The target is a SpoIIAA-like protein from Pontibacter akesuensis.

Target sequence: MIIYHNSIITLDYNPATDILSVALPDMQAHSISEVEHCLDIIAEHIVSYDVKKLLLDSSKAVVEVGDEAYRSLILQFSRQLMKTRLQKVARIATPVASQEHRANLVAEEVHQLNPAVAYENFTGRAAALDWLLL

Starting antibody Fv, numbered sequentially along each chain: VH: QVQLVESGGGLVKPGGSLRLSCAASGFTFSSVWMSWVRQAPGKGLEWVGRILVKDLDYTTDYAAPVKGRFTFSRDDSKNTLYLQMSSLKTEDTALYYCTTEHETIPDTLQGMDYWGQGTLVTVSS VL: DIQMTQSPSSLSASVGDRVTITCRASQSVKKMLNWYQQKPGKAPKFLIYAAKRLAGGVPSRFRGSGSGTDFTLTISSLQPEDFATYYCQQAFTIPPTFGQGTKVEIK

Computed backbone of the complex, before any changes:
């Protein structure tokens, strides 16, 4: 069911599976503060619904910021998620190789920060959903 | 200031039809999820359904007792929510409220924050 | 559907009393529990969301608490304007469902 919507993101929550699904659009037209605000909204709903499983669809999410700004943004989001009872995060990758290289480096750092949360990267939604249900 | 004014209620025989309207003002109507809630005389509150916004294709969800008999629509150019009722039953007798779900960033509000005063529908032979 | 059960169905209280109303869900609704206040002949007023957050303009004497299946609305010092019927409502699933109501009357 759709539980939140604005001009940038839509949150879809399935209470039967405890999966929150978020599709991130192309974010090239958005400032880093707008992206940060969207991540805050996601974290807040994970708290309110006590979400255990997150599907983050990044397949269209191009963020035009420097590597350090990107890293800072993702690490801040990861610290917010440490305050939740989230157990698994499945991310659907972008087709952009340079962005995926940057994302993989930060993902290793995120895992060191919170090893209790299982994190996996996928090329498709079906595989991501199957993994979240294991 | 937010204002919701329902109209179109009245007396109808079982099997009949009515169309309710909800005129909205004081907010950006096209950005707000809308619901109908009913209250039978001397009874509690019952959710009837909701209609989302244009970006979500005006998706509707209905309570089981009304599904297939009630249809929600909205006209964002007129700031108006509609409820088309058909195949009315005596158990549909209620005061019908239109309500909003207020969405503000970063607010995670999931509730019916503004209500009209209701329009009475009486289904009686 | 998730059934919501309020208790008591009615109570009598005096101005200045502490009033406690409970709401129980048939299954976990996490923190997605709202409260509404309805005065006779008036529309419901949004009071509390997410179990404990006050809606805009709601006095601090109102307090919500709980999670999962058991929730409480407390009015710390009852005022003349607080005599009303109170409804809980789960917002965790579709359809959202209401409790039967608790009527707070003047003693």
């Amino acid at each position: 069911m759709i539980i939140y919507h604005n001009s940038i993101i839509t949150l879809d929550y399935n209470p039967a599976t405890d999966i929150l699904s978020v599709a991130l659009p192309d974010m090239q037209a958005h400032s880093i503060s707008e992206v940060e605000h969207c991540l805050d909204i996601i974290a807040e709903h994970i708290v309110s619904y006590d979400v255990k499983k997150l599907l983050l669809d990044s397949s269209k999410a191009v963020v035009e910021v420097g590597d350090e700004a990107y890293r800072s943004l993702i690490l801040q989001f990861s610290r917010q998620l440490m305050k939740t009872r989230l157990q698994k995060v499945a991310r659907i990758a972008t087709p952009v190789a340079s962005q995926e290289h940057r994302a993989n480096l930060v993902a290793e750092e995120v895992h060191q920060l919170n090893p209790a949360v299982a994190y996996e990267n996928f090329t498709g939604r079906a595989a991501a959903l199957d993994w979240l249900l294991l | 200031q937010v204002q919701l004014v329902e109209s179109g209620g009245g007396l109808v025989k079982p099997g009949g039809s009515l169309r309710l309207s909800c005129a909205a003002s004081g907010f950006t109507f096209s950005s707000v999820w809308m619901s109908w809630v009913r209250q039978a005389p001397g009874k509690g509150l019952e959710w009837v359904g909701r209609i989302l916004v244009k970006d979500l294709d005006y998706t509707t969800d209905y309570a089981a007792p009304v599904k297939g008999r009630f249809t929600f629509s909205r006209d964002d150019s007129k700031n108006t929510l509609y409820l088309q009722m058909s195949s009315l039953k005596t158990e549909d007798t209620a005061l019908y409220y239109c309500t909003t779900e207020h969405e503000t960033i970063p607010d995670t509000l999931q509730g019916m924050d503004y209500w009209g005063q209701g329009t009475l529908v009486t289904v009686s032979s | 559907d998730i059934q919501m059960t309020q208790s008591p169905s009615s109570l009598s209280a005096s101005v200045g009393d502490r009033v406690t109303i409970t709401c129980r869900a048939s299954q976990s609704v996490k923190k997605m529990l709202n409260w509404y206040q309805q005065k006779p002949g008036k529309a419901p007023k949004f009071l509390i969301y997410a179990a404990k957050r006050l809606a805009g303009g709601v006095p601090s004497r109102f307090r919500g608490s709980g999670s999962g299946t058991d929730f409480t609305l407390t009015i710390s010092s009852l005022q003349p304007e607080d005599f009303a019927t109170y409804y809980c409502q789960q917002a965790f699933t579709i359809p959202p469902t209401f409790g039967q109501g608790t009527k707070v009357e003047i003693k």

All structures and changes in binding described here are computed predictions, not measurements.

Round 1. Would you expect heavy-chain Asp107 to Ser and light-chain Ile94 to Trp to destabilise the complex?

Result: Yes, it is likely destabilised, so the starting design remains the baseline. In CDR-L3, Ile94 packs against the target's Met1, whereas Trp only grazes it, perhaps because the larger ring fits poorly. In CDR-H3, Ser107 adds just a faint touch on target His45, where Asp has no lasting contact.

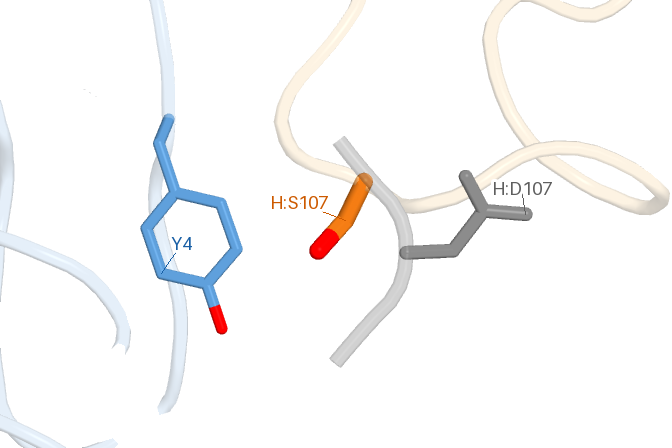
Heavy-chain Asp107 to Ser near target Tyr4, with the old binder laid onto the new pose (old side chain gray, new orange, target residues blue). Only one of the repeated predictions is pictured each time, with dashes for its possible hydrogen bonds; the text goes by what most predictions agree on, which may be fewer bonds.

Round 2. Would heavy-chain Arg50 to Lys, Leu56 to Lys and Glu103 to Thr be worth keeping?

Result: No, predicted binding declines sharply, and the variant cannot be placed reliably. In the baseline's CDR-H2, Leu56 rests on target Ile2 and His5, and Arg50 brushes Ile2. Glu103 in CDR-H3 lightly touches target Tyr4 and His5. A charged lysine may suit Leu56's partly nonpolar site poorly, but no single edit can be blamed.

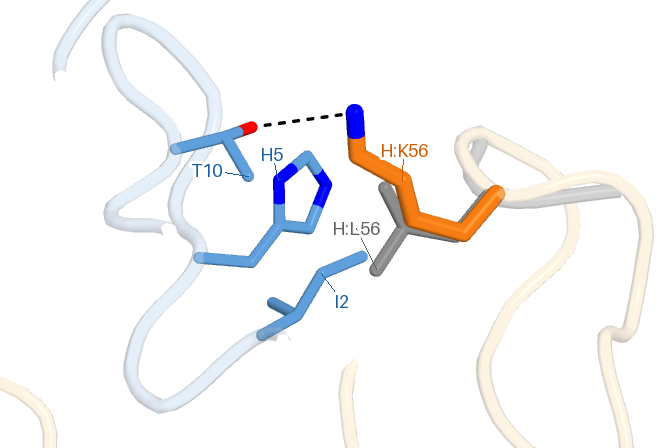
Heavy-chain Leu56 to Lys, with target Ile2, His5 and Thr10.

Round 3. Do heavy-chain Leu52 to Tyr and Leu56 to Tyr make the binder stickier?

Result: No, it is predicted to be far less sticky, with no dependable binding geometry. Both CDR-H2 leucines pack against Ile2 in the target's first strand. Two larger, more rigid rings may crowd this spot.

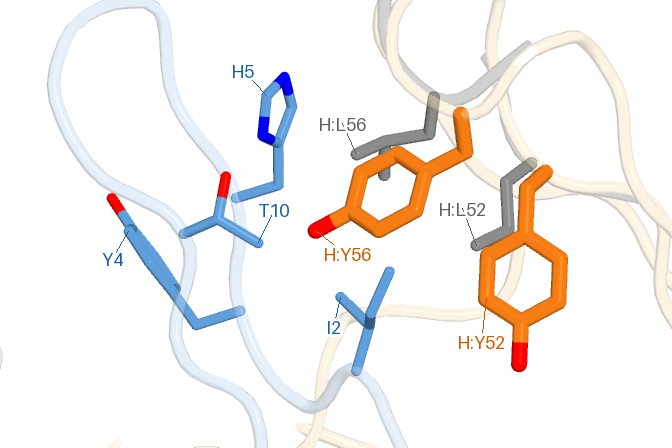
Heavy-chain Leu52 to Tyr and Leu56 to Tyr, laid onto the earlier design's pose, with target Ile2, Tyr4, His5 and Thr10.

Round 4. Would you expect heavy-chain Gln110 to Arg and light-chain Met32 to Ile to destabilise the complex?

Result: No, it is likely stabilised, and this becomes the baseline. Ile32 in CDR-L1 keeps methionine's packing against the target's helical Ser48 and Tyr49, and its lower flexibility may help. Arg110 in CDR-H3 gives up glutamine's faint touch on Tyr49 and finds no stable partner. Elsewhere, heavy-chain Glu103 gains a hydrogen bond to target Tyr4, while light-chain Lys30 loses one to the backbone of target Asp50.

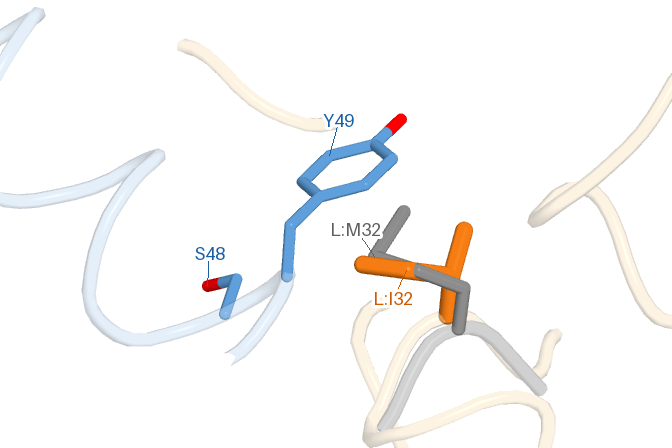
Light-chain Met32 to Ile, with target Ser48 and Tyr49.

Round 5. If heavy-chain Asp107 to Leu, heavy-chain Leu109 to Phe and light-chain Phe92 to Tyr were adopted, would they be worth keeping?

Result: No, predicted binding falls steeply, and the variant's placement is uncertain. Removing Asp107 should relieve repulsion from target Glu44, but the other edits alter existing packing. Leu109 lies against target His45 and Ser48, and Phe92 in CDR-L3 against target Tyr13, Pro15 and Tyr49. Burying a new hydroxyl at 92 could be costly, though the cause is unresolved.

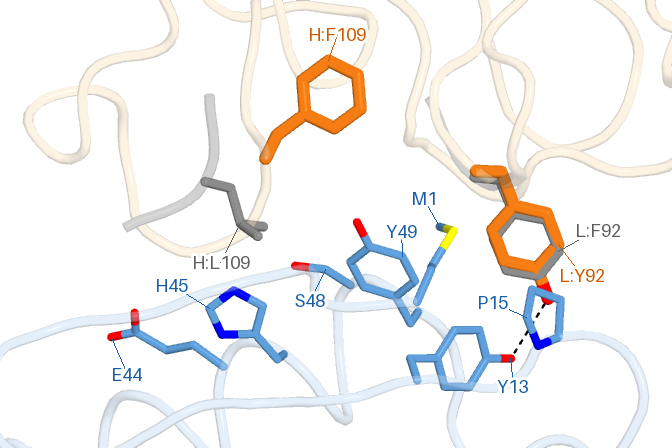
Light-chain Phe92 to Tyr and heavy-chain Leu109 to Phe, with target Met1, Tyr13, Pro15, Glu44, His45, Ser48 and Tyr49.

Round 6. Do light-chain Ala91 to Ser and Thr93 to Gly make the binder stickier?

Result: No, it is predicted to be less sticky. Ser91, like alanine, only skims target Met1 and Tyr49. Thr93 packs against the target's loop residue Pro15, while glycine, lacking a side chain, loses that contact and merely brushes Met1. Glycine may also loosen CDR-L3.

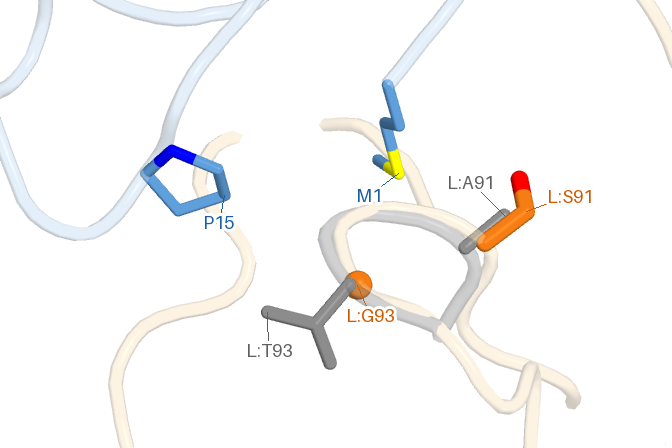
Light-chain Thr93 to Gly and Ala91 to Ser, with target Met1 and Pro15.

Round 7. Would you expect heavy-chain Trp33 to Leu, with light-chain Lys31 to Leu and Phe92 to Val, to destabilise the complex?

Result: Yes, it is likely much less stable. Trp33 in CDR-H1 covers target Ile2, Ile3 and Tyr4, and leucine holds none of them. Val92 keeps target Tyr49 but loses Tyr13 and Pro15, and heavy-chain Thr108 leaves target Tyr4.

There are gains: Leu31 packs against target Ser48, which lysine only grazes, and heavy-chain Arg110 reaches target Ile3. Light-chain Lys30 forms a hydrogen bond to target Tyr13 and a salt bridge to Asp18. These apparently cannot replace two broad aromatic surfaces.

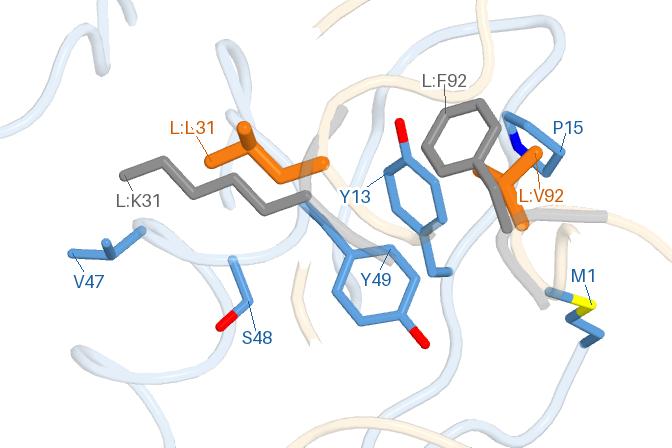
Light-chain Phe92 to Val and Lys31 to Leu, with target Met1, Tyr13, Pro15, Val47, Ser48 and Tyr49.

Round 8. Would heavy-chain Thr108 to Ser, with light-chain Lys31 to Arg and Ile94 to Phe, be worth keeping?

Result: Yes, predicted binding improves, and all three enter the baseline. The contacts do not readily explain why. Ser108 in CDR-H3 keeps target Tyr4 but loses Ile41, Arg31 in CDR-L1 only brushes target Val47 and Ser48, and light-chain Lys30 loses its hydrogen bond to the backbone of target Tyr49. Phe94 packs against target Met1 as isoleucine does, possibly benefiting from methionine's favorable interaction with aromatic rings.

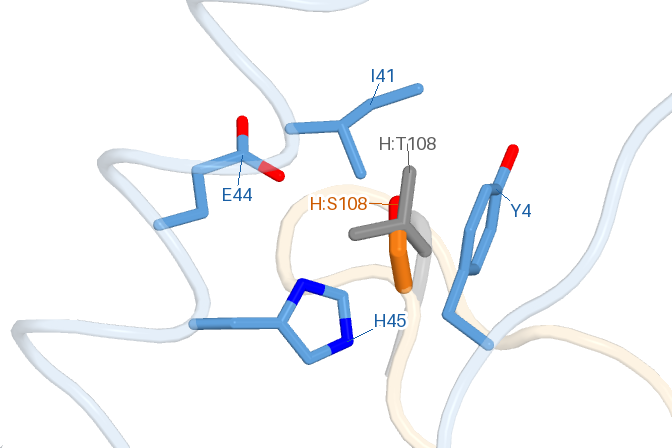
Heavy-chain Thr108 to Ser, with target Tyr4, Ile41, Glu44 and His45.

Round 9. Do heavy-chain Thr104 to Pro and Arg110 to Leu make the binder stickier?

Result: No, it is predicted to be less sticky. Arg110 lightly touches target Ile3 and His5, and leucine makes similarly faint contact with Met1, Ile3 and Tyr49. Neither residue at 104 steadily engages the target, so any cost from proline may come from constraining the CDR-H3 backbone.

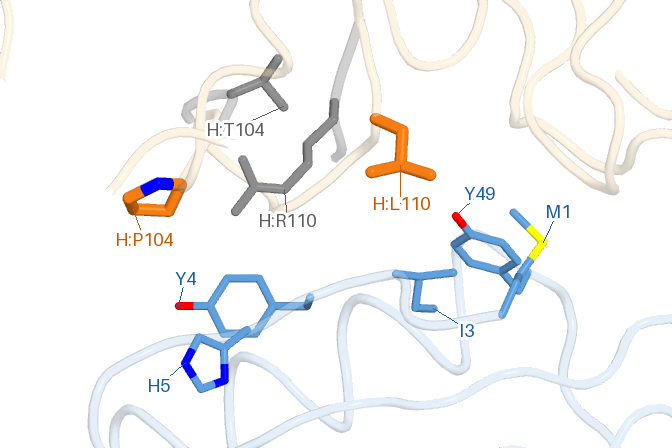
Heavy-chain Arg110 to Leu and Thr104 to Pro, with target Met1, Ile3, Tyr4, His5 and Tyr49.

Round 10. Would you expect heavy-chain Thr104 to Pro and Leu109 to Phe to destabilise the complex?

Result: Yes, it is likely destabilised. Phe109 packs only against target Ser48, as leucine does, and heavy-chain Ser108 loses target Tyr4. Pro104 again has no lasting contact. Its presence in both this round and the previous one makes it a suspect, though it is never tested alone.

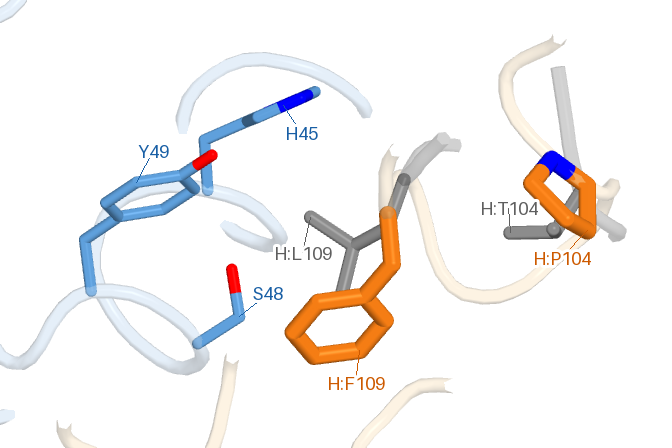
Heavy-chain Leu109 to Phe and Thr104 to Pro, with target His45, Ser48 and Tyr49.

Round 11. Would heavy-chain Leu109 to Phe and Arg110 to Leu, with light-chain Pro96 to Phe, be worth keeping?

Result: Yes, predicted binding improves, making this the baseline. Phe109 now extends beyond target Ser48 to Glu44, His45 and Tyr49 along the helix. Leu110 packs against target Ile3, a nonpolar match that arginine only grazes. Phe96 in CDR-L3 reaches target Met1, which proline does not, and light-chain Lys30 regains its hydrogen bond to the backbone of target Tyr49.

Both heavy-chain edits appear earlier in losing variants. They may need each other, Phe96, or the absence of their earlier partners.

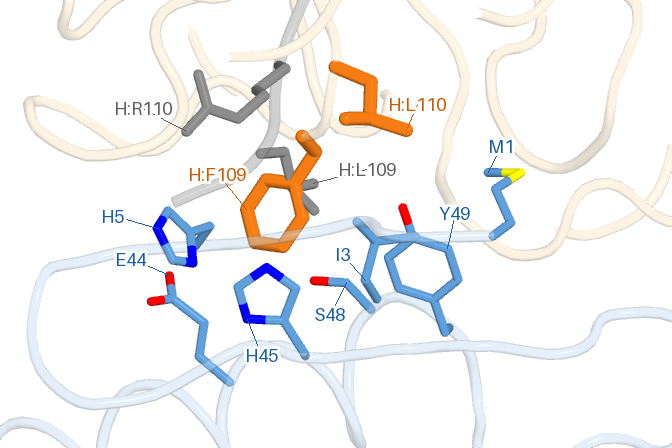
Heavy-chain Leu109 to Phe and Arg110 to Leu, with target Met1, Ile3, His5, Glu44, His45, Ser48 and Tyr49.

Round 12. Do light-chain Arg31 to Gln and Phe94 to Val make the binder stickier?

Result: No, it is predicted to be less sticky, although the contact partners are unchanged. Arg31 now packs against target Ser48 and shares a backbone-to-backbone hydrogen bond with it, and glutamine preserves both. Val94 still meets target Met1. Valine's smaller surface or the lost positive charge could be responsible.

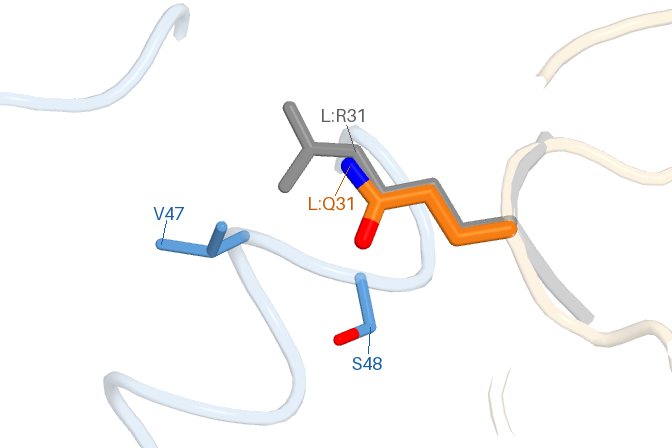
Light-chain Arg31 to Gln, with target Val47 and Ser48.

Round 13. Would you expect heavy-chain Leu56 to Asp, with light-chain Phe92 to Ile and Thr93 to Ile, to destabilise the complex?

Result: Yes, it is likely destabilised. Asp56 gains a hydrogen bond to target His5 but abandons the nonpolar Ile2. Ile93 keeps target Pro15, yet Ile92 only skims Met1, Tyr13 and Pro15, and loses Tyr49.

In the heavy chain, Phe109 loses target Glu44 and His45, and Leu110 loses target Ile3. Target His45 instead meets heavy-chain Ser108 and hydrogen-bonds to the backbone of heavy-chain Asp107, while light-chain Lys30 bonds to target Tyr13. As in round 7, new polar contacts seem not to repay lost packing.

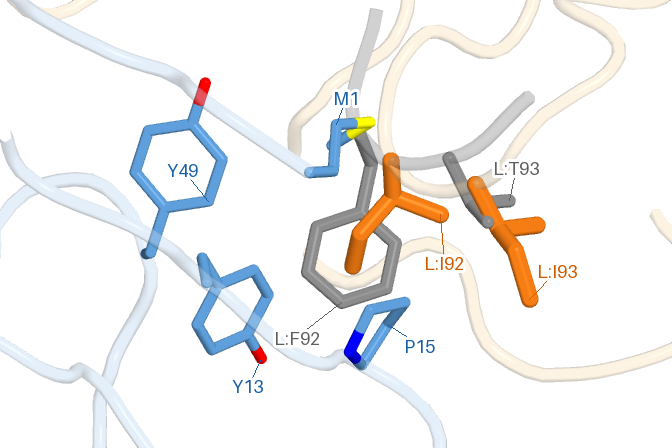
Light-chain Phe92 to Ile and Thr93 to Ile, with target Met1, Tyr13, Pro15 and Tyr49.

Round 14. Would heavy-chain Asp107 to Tyr, with light-chain Arg31 to Thr and Arg53 to Tyr, be worth keeping?

Result: No, predicted binding declines greatly. Tyr107 keeps aspartate's contact with target Tyr4 and adds Ile41, Glu44 and His45, including a backbone hydrogen bond to His45. However, Tyr53 in CDR-L2 forfeits arginine's salt bridge to target Glu44, and Thr31 loses both packing and hydrogen bonding with target Ser48. Heavy-chain Phe109 also loses Glu44, and light-chain Lys30 stops packing against target Tyr49. These losses along the helix probably outweigh the added surface.

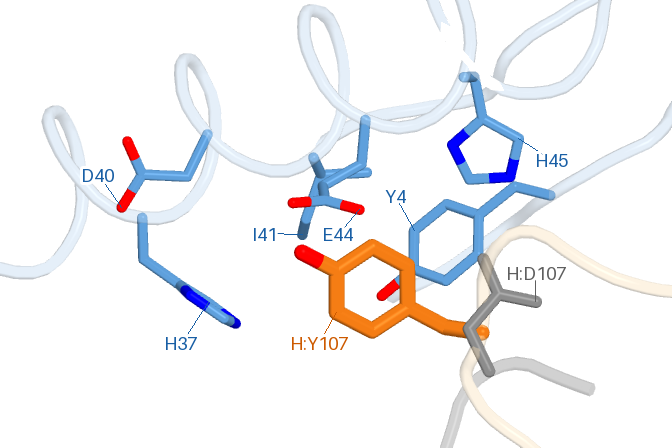
Heavy-chain Asp107 to Tyr, with target Tyr4, His37, Asp40, Ile41, Glu44 and His45.

The best design is the round 11 baseline, with a confidently modelled interface and far better predicted binding than the start. It carries Ser108, Phe109 and Leu110 in the heavy chain, and Arg31, Ile32, Phe94 and Phe96 in the light chain.

Final sequence: VH: QVQLVESGGGLVKPGGSLRLSCAASGFTFSSVWMSWVRQAPGKGLEWVGRILVKDLDYTTDYAAPVKGRFTFSRDDSKNTLYLQMSSLKTEDTALYYCTTEHETIPDSFLGMDYWGQGTLVTVSS VL: DIQMTQSPSSLSASVGDRVTITCRASQSVKRILNWYQQKPGKAPKFLIYAAKRLAGGVPSRFRGSGSGTDFTLTISSLQPEDFATYYCQQAFTFPFTFGQGTKVEIK

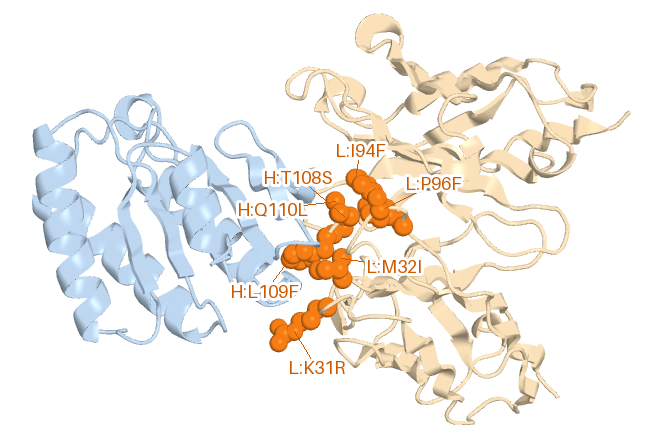
The whole final complex, with the target pale blue, the binder pale orange and side chains that differ from the start as orange spheres.

What does this target want? Every round combines edits, so individual preferences are inferences. On the target's first strand, the predictions favor nonpolar cover: heavy-chain Trp33 across Ile2 to Tyr4, heavy-chain Leu52 and Leu56 on Ile2, heavy-chain Leu110 on Ile3, and light-chain Phe94 and Phe96 on Met1. Heavy-chain Arg50 adds a hydrogen bond to the backbone of target Ile2.

Along the target's helix, they favor heavy-chain Phe109 and light-chain Ile32 for packing, with basic light-chain residues alongside: Arg53 pairing with Glu44, Arg31 against Ser48, and Lys30 bonding to the Tyr49 backbone. Light-chain Phe92 bridges target Tyr13, Pro15 and Tyr49, with neighbouring Thr93 also covering Pro15.

The predictions argue against shrinking heavy-chain Trp33, replacing light-chain Phe92, putting charge or tyrosine at heavy-chain 56, and introducing proline at heavy-chain 104 or glycine at light-chain 93. They also discourage giving up the light-chain arginines or trading broad packing for scattered hydrogen bonds.